How can a binder grip a surface that mixes acidic side chains, which are costly to strip of water, with nonpolar ones that favor being covered? That is the problem posed by this site on a DUF2283 domain-containing protein from Gemmatimonadaceae. The binder is a nanobody, and its three variable loops are CDR1, CDR2 and CDR3. Every structure and binding effect here is computed rather than measured.

Target: MKWTYDPSVDALMITLLPGKRSKRAEELRPGLICDFDAAGHPISIEILEASSHLPLKNLERLPLPGVMLTLLEASRRAGLDPATLRQQIHNKRLRATKRRREWWVDPSALQDYLDSRAPQGRRNGRKNSARRPVTY

Starting nanobody: QVQLVESGGGLVQPGGSLRLSCAASGFTLSDYSMYWVRQAPGKGPEWLSHMARGSDFTKYTDSVKGRFTISRDNAKNTLYLQMNSLKPDDTAVYYCVALNYDDGNQHYWGQGTQVTVSS

The two are predicted to dock like this:
Amino acid sequence: MKWTYDPSVDALMITLLPGKRSKRAEELRPGLICDFDAAGHPISIEILEASSHLPLKNLERLPLPGVMLTLLEASRRAGLDPATLRQQIHNKRLRATKRRREWWVDPSALQDYLDSRAPQGRRNGRKNSARRPVTY
Amino acid sequence: QVQLVESGGGLVQPGGSLRLSCAASGFTLSDYSMYWVRQAPGKGPEWLSHMARGSDFTKYTDSVKGRFTISRDNAKNTLYLQMNSLKPDDTAVYYCVALNYDDGNQHYWGQGTQVTVSS
């Protein structure tokens, strides 16, 4: 079960069954949309206007949207060598999970690390709006 | 490879109408939760309308309810926003947004189309 909050559209997303295709959607409560697969299982919940229903401070603690990155994918996104990121994982400055001898990095963890870097390399050229060209 | 391209923006007088289009490529639009969002100069993004994936369920924010209509043409893989009774306050860049549950709930944004409502 995965929870994400995207402040750019003010939507909370809950993935119940990953990889399932939605057959139908139903509004269970105003602004609460549940998707169902062909067998009738609930697969996801989308909460529209989430900050009107839940405290913004709690929403902002949820992961941003994104899929887990391999170390190579994270290094390419960050513009850094994989060895540099591996060192930061060992130094506990970059959160990651090791599975089958590979490091996997949450995009939000990578962004938190990039936000915490030295000022000259962190702010300028930052792709904070790469998926959301508009910011508020 | 996933791409959304908005079009149909322009200059229109108050009380006029426009129809925005959002052409999707690299994915089947009806598999995605779709949004229309606008951003006026100096303001944050404003959610306007939603269309649920796999169904015709739609929802609107109060400021556009009754004036704007979201629709989808699956054969053309295109989302629309019909905007009627336009007001100067509707002046903004309009974006279509797709949510992919299988891609970590990422939102994919188009480049936007400018709508200007002015005398």

Numbering is sequential along each chain and follows no antibody scheme. Each trial modifies the parent sequence, the best design so far, and is compared with it. Swapped residues always belong to the binder, and the partners they contact belong to the target.

## Trial 1

What happens with p.Gly54Trp/p.Gly104Gln/p.Gln106Trp?

Prediction: The variant underperforms in silico. In the parent, Gly54 in CDR2 and Gln106 in CDR3 only graze the target, while Gly104 forms a backbone hydrogen bond with Gly66. The variant has no reliable pose, so contacts cannot explain the loss.

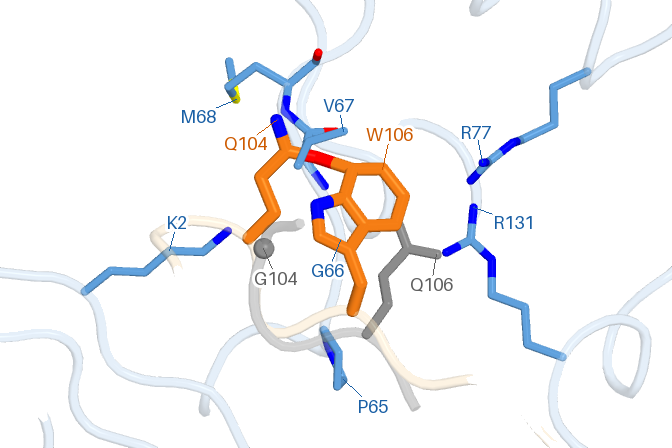
Swaps p.Gln106Trp/p.Gly104Gln overlaid on the parent pose near target Pro65, Gly66 and Val67, with old side chains gray, new ones orange and target residues blue. In every panel, a dashed line is a polar contact in that particular model; the description keeps to bonds found in a majority of the models.

## Trial 2

How does p.Tyr35Ile/p.Ser55Thr/p.Asp103Ser fare?

Prediction: It performs about as well as the parent in silico. The pose shifts, and Ile35 in CDR1 rests against Val9, giving up tyrosine's contact with Leu48 and hydrogen bond to Glu46. Thr55 gains a hydrogen bond to Glu27, while Ser103 makes no lasting contact. Gains and losses may cancel.

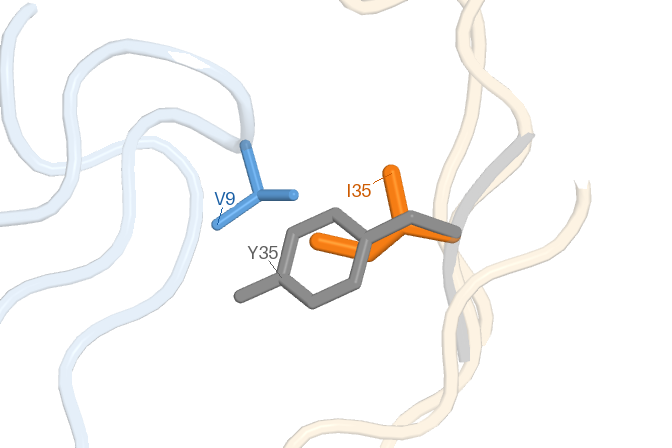
Swap p.Tyr35Ile beside target Val9, with the old binder overlaid on the new pose.

## Trial 3

What follows from p.Ser33Asp/p.Leu99Val/p.Tyr101Leu?

Prediction: This design is predicted to bind far worse. In the parent, Ser33 in CDR1 hydrogen-bonds to Glu46, Leu99 touches Met13, and Tyr101 covers Met13 while bonding to Asp35 and Glu46. No dependable pose emerges. Placing a charge at position 33, beside an acid, may contribute, but no swap is isolated.

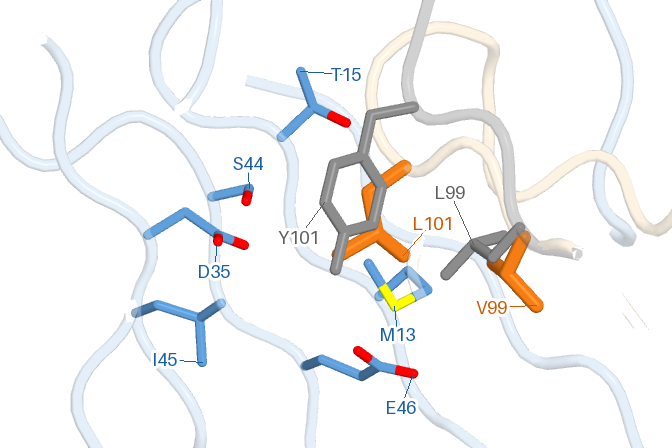
Swaps p.Tyr101Leu/p.Leu99Val overlaid on the parent pose near target Met13, Asp35 and Glu46.

## Trial 4

What does p.Phe57Thr/p.Gly104Leu/p.His107Tyr do?

Prediction: It underperforms by a wide margin in silico. The parent's Phe57, in CDR2, lies against Glu27 and Ile33, and His107, in CDR3, hydrogen-bonds to Asp6. Small, polar threonine might cover Ile33 poorly, although the variant's placement is too uncertain to tell.

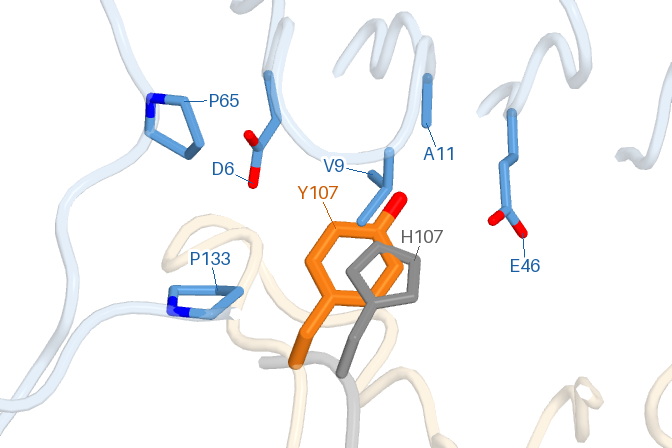
Swap p.His107Tyr near target Asp6, Val9 and Pro65.

## Trial 5

How does p.Arg53His/p.Leu99Gln/p.Gly104Arg compare?

Prediction: Binding is predicted to be worse. The parent's Arg53, in CDR2, forms a salt bridge with Asp35 and a hydrogen bond with Ser44. Histidine is shorter and mostly uncharged, and Gln99 puts a polar group where leucine met Met13. Without a trustworthy pose, the cause stays open.

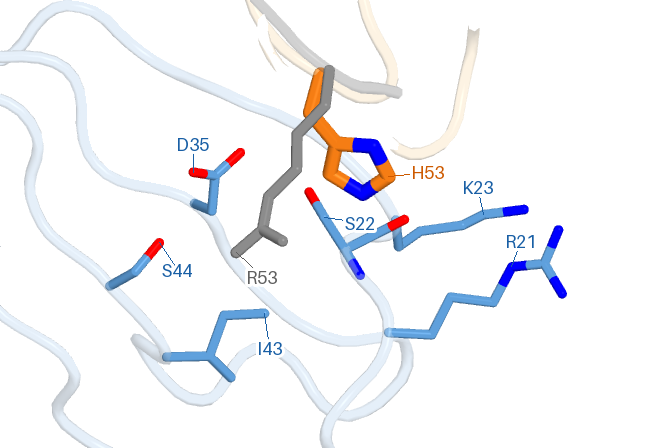
Swap p.Arg53His overlaid on the parent pose near target Ser22, Asp35 and Ser44.

## Trial 6

What is the effect of p.Leu99Met/p.Tyr101Leu/p.Gly104Ile?

Prediction: Modelled binding is essentially unchanged. In a shifted pose, Met99 reaches Met13 and Pro65, and Ile104 keeps the backbone bond to Gly66. Leu101 still touches Met13 but loses the hydrogen bonds to Asp35 and Glu46. Those bonds appear dispensable here, perhaps offset by extra nonpolar contact.

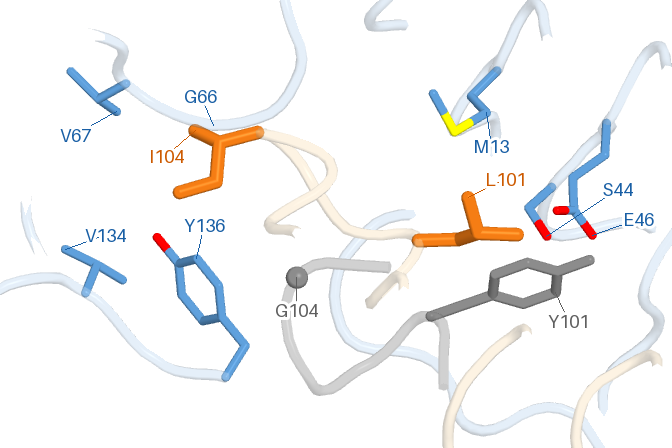
Swaps p.Tyr101Leu/p.Gly104Ile near target Met13, Glu46 and Gly66.

## Trial 7

Where does p.Arg53Lys/p.Phe57Tyr/p.His107Arg lead?

Prediction: The variant is predicted to bind worse. Lys53 preserves the positive charge that faced Asp35, Tyr57 adds a hydroxyl to the ring that met Ile33, and Arg107 could pair with Asp6. Each seems chemically plausible, yet no clear pose forms to explain the result.

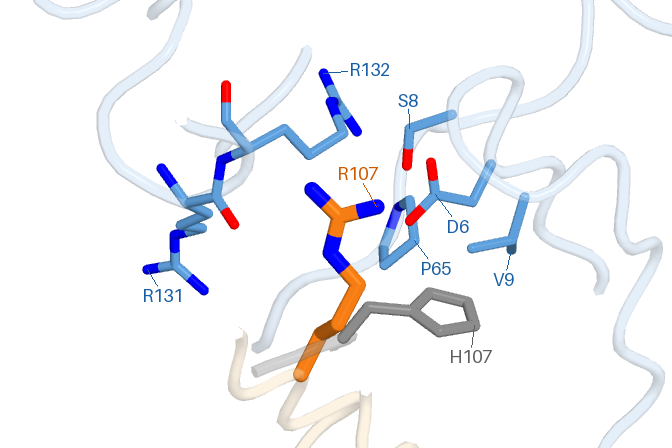
Swap p.His107Arg overlaid on the parent pose near target Asp6, Ser8 and Val9.

## Trial 8

What comes of p.Phe57Tyr/p.Lys59Leu/p.Asn105Tyr?

Prediction: In silico, this combination underperforms. Leucine cannot reproduce the salt bridge from Lys59, in CDR2, to Glu27, and tyrosine replaces the small CDR3 amide that bonded to Thr4 and Thr15. The pose is unresolved. Tyr57 has now appeared in two weaker variants, but never alone.

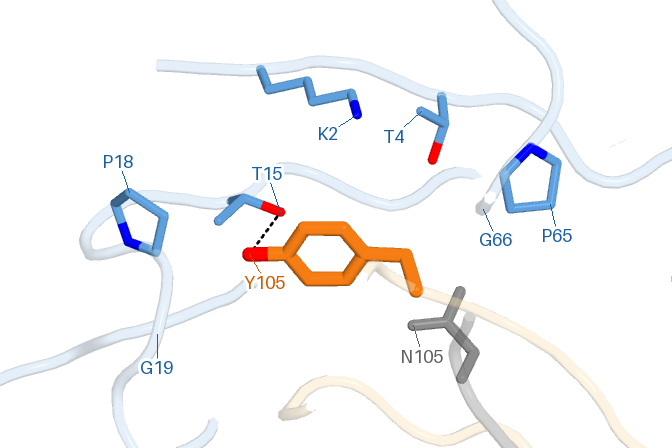
Swap p.Asn105Tyr near target Thr4, Thr15 and Pro65.

## Trial 9

How does the binder respond to p.Ser55Ala/p.Leu99Ile/p.Asp103Asn?

Prediction: It is on a par with the parent in silico. Ile99 keeps leucine's contact with Met13. Ser55 and Asp103 only brushed the target, and their replacements find no stable partner, which probably explains why little changes.

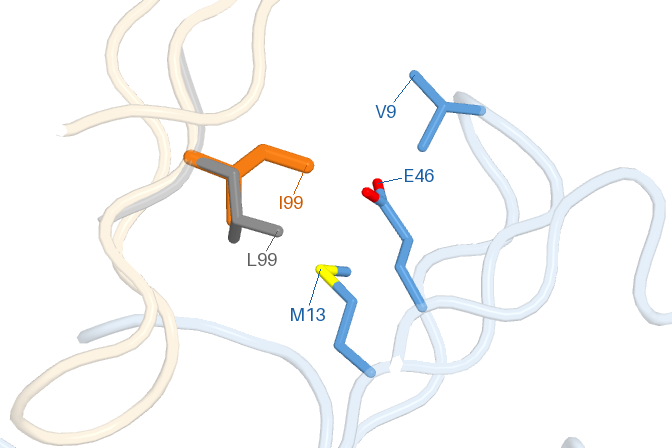
Swap p.Leu99Ile near target Val9, Met13 and Glu46, with the old binder overlaid on the new pose.

## Trial 10

What results from p.Ser33Lys/p.Tyr101Gln/p.Gln106Asp?

Prediction: The design is expected to bind worse. Lysine might complement Glu46, but it is much longer than the serine that bonded there. Gln101 offers Met13 less nonpolar surface, and Asp106 adds charge at a barely engaged position. With no credible pose, these remain possibilities.

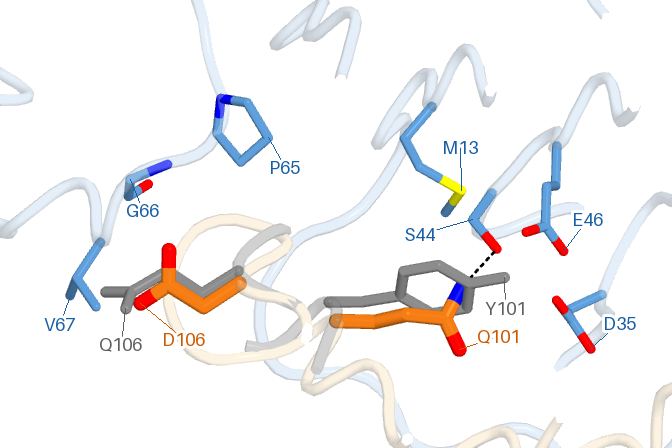
Swaps p.Tyr101Gln/p.Gln106Asp near target Met13, Glu46 and Val67.

## Trial 11

What changes with p.Arg53Lys/p.Asn105Pro/p.His107Arg?

Prediction: Computed binding stays about level. The pose moves, and Lys53 remains against Ser22 and Asp35 without the salt bridge. Pro105 trades hydrogen bonds to Thr4 and Thr15 for contact with Pro65, while Arg107 gains a salt bridge to Asp6. Since Lys53 and Arg107 are tolerated here, suspicion for trial 7 leans toward Tyr57.

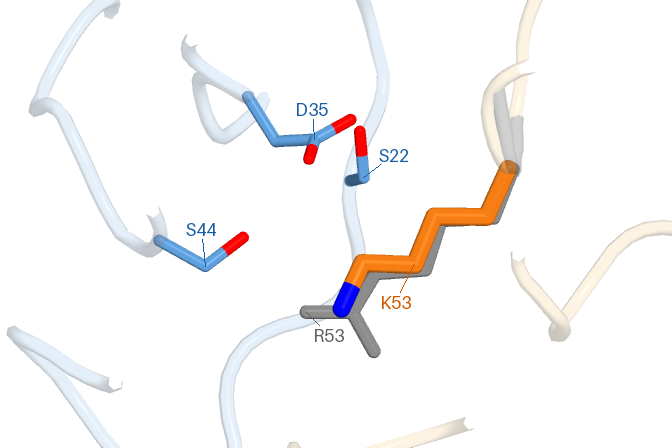
Swap p.Arg53Lys near target Ser22, Asp35 and Ser44, with the old binder overlaid on the new pose.

## Trial 12

How does p.Phe57Ile/p.Tyr101Trp/p.His107Asn perform?

Prediction: It far outperforms the parent in silico. In a shifted pose, Ile57 keeps Glu27 and Ile33 and adds Ala25 and Glu26. Trp101 gives up tyrosine's hydrogen bonds and spreads across Thr4, Asp6, Ala11, Met13 and Pro65. Asn107 bonds to the backbone of Pro65 instead of to Asp6.

Broader packing, especially by tryptophan's large ring system, plausibly drives the gain, though the swaps are not separated. All three carry forward into the new parent sequence.

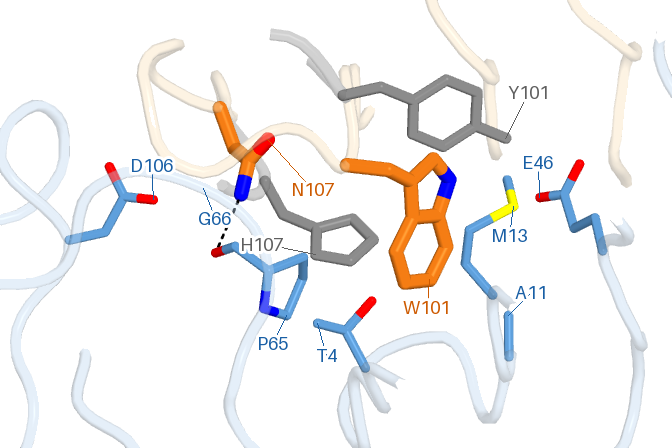
Swaps p.Tyr101Trp/p.His107Asn near target Thr4, Ala11, Met13 and Pro65, with the old binder overlaid on the new pose.

## Trial 13

What happens with p.Trp101Tyr/p.Asp103Pro/p.Asn107Arg?

Prediction: This variant underperforms in silico. The pose shifts, and Tyr101 retains only Met13 from tryptophan's patch. Pro103 loses the salt bridge that Asp103 makes with Lys2 in this parent. Arg107 exchanges the Pro65 backbone bond for salt bridges to Asp6 and Asp106, which apparently do not make up for the losses.

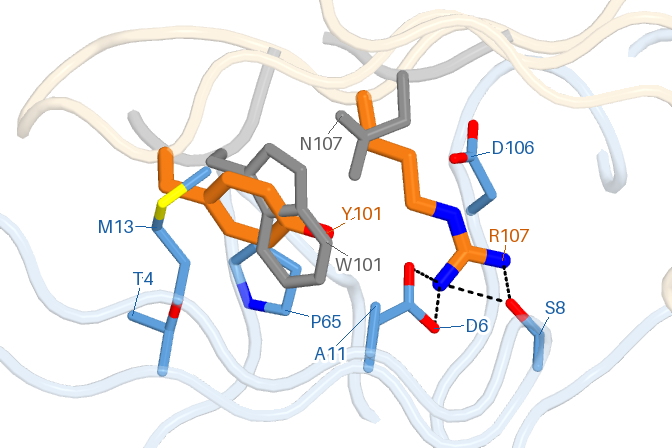
Swaps p.Trp101Tyr/p.Asn107Arg near target Asp6, Met13, Pro65 and Asp106.

## Trial 14

What does p.Ser33Tyr/p.Asn105Gln/p.Gln106Tyr bring?

Prediction: The design is predicted to bind better. Where serine bonded only to Glu46, Tyr33 lies against Met13, Asp35 and Glu46 and hydrogen-bonds to Asp35 and Ser44. It thus takes over much of the original Tyr101's role. Gln105 keeps the parent's backbone bond to Val67, and Tyr106 adds Val67 to its Pro107 contact.

Both rings probably help by covering more surface, but neither is tested alone. All three swaps join the parent sequence.

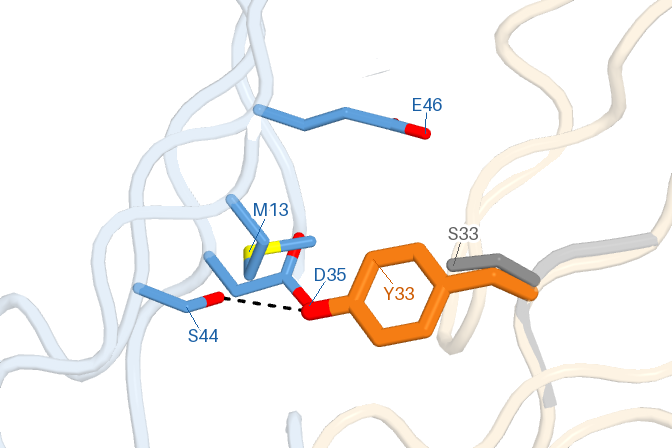
Swap p.Ser33Tyr near target Met13, Asp35, Ser44 and Glu46.

## Trial 15

What is the effect of p.Gly104Arg?

Prediction: It outperforms the parent in silico. Arg104 only skims Gly19 and Val67, so its own contacts do not explain the gain. Elsewhere, binder Tyr106 gains a hydrogen bond to target Arg77, and binder Leu99 and Tyr108 meet target Val9 and Ser108, while binder Asp102 loses its bond to Gly19.

A subtle adjustment of CDR3 may be responsible. The same swap belonged to a weaker variant in trial 5, with another parent and other swaps. Here it is carried forward.

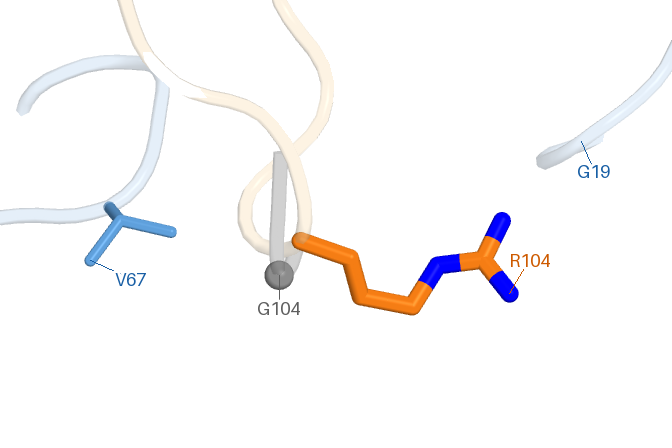
Swap p.Gly104Arg near target Gly19 and Val67.

## Trial 16

How does p.Tyr35Gln/p.Arg53Tyr/p.Ser55Ala fare?

Prediction: It is predicted to bind far worse. In the parent, Tyr35 touches Val9 and bonds to Glu46, while Arg53 pairs with Asp35. The variant has no convincing pose. Ala55 was tolerated earlier, so lost packing at position 35 or lost positive charge at 53 seems the likelier cause.

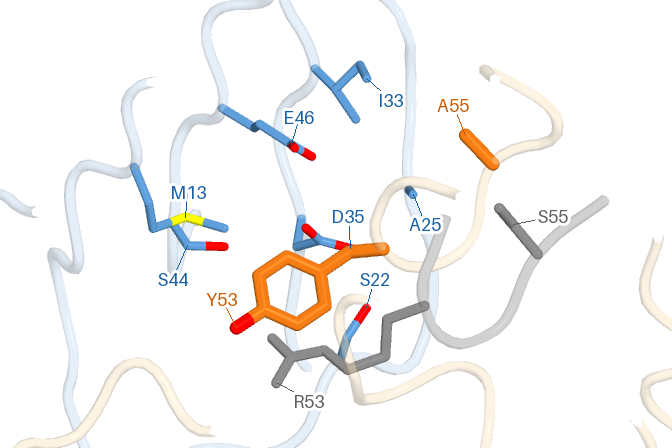
Swaps p.Arg53Tyr/p.Ser55Ala near target Ser22, Ala25 and Asp35.

## What the target wants

The best design comes from trial 15 and combines p.Ser33Tyr/p.Phe57Ile/p.Tyr101Trp/p.Gly104Arg/p.Asn105Gln/p.Gln106Tyr/p.His107Asn. It is predicted to bind far better than the starting nanobody, with a confidently modelled interface.

Final nanobody: QVQLVESGGGLVQPGGSLRLSCAASGFTLSDYYMYWVRQAPGKGPEWLSHMARGSDITKYTDSVKGRFTISRDNAKNTLYLQMNSLKPDDTAVYYCVALNWDDRQYNYWGQGTQVTVSS

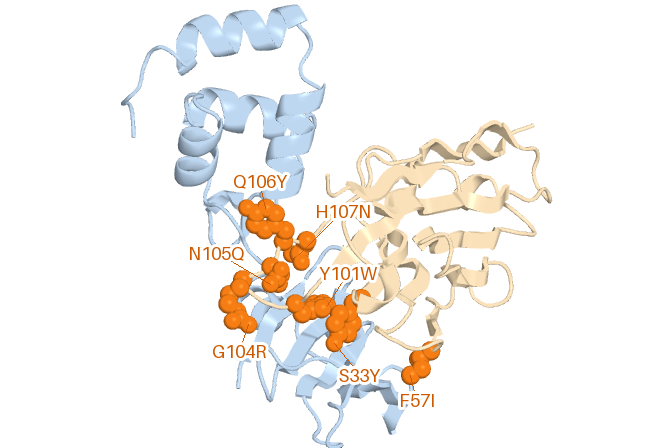
The final complex, with the target pale blue, the binder pale orange and side chains that differ from the start as orange spheres.

The predictions favor broad packing supported by well-placed polar groups. At the center, they favor tryptophan at binder position 101, over target Ala11, Met13 and Pro65, and tyrosine at 33, whose ring covers Met13 while its hydroxyl bonds to Asp35 and Ser44. Nonpolar side chains suit binder positions 57 and 99, with isoleucine against target Ile33 and leucine against Val9.

Around these, the favored design keeps hydrogen bonds from binder Tyr35 and His50 to target Glu46, and salt bridges from binder Arg53, Lys59 and Asp103 to target Asp35, Glu27 and Lys2. In its CDR3, Gln105 and Asn107 bond to the target backbone, Tyr106 covers target Val67, and Arg104 seems to help indirectly.

The predictions argue against charge at binder position 33, hydroxyl-bearing side chains at 57, loss of the positive charge at 53, and shrinking Trp101. These cautions are tentative, because each comes from swaps made in combination. An added salt bridge is not enough by itself either: no variant with Arg107 outperforms its parent in silico, even when it pairs with target Asp6.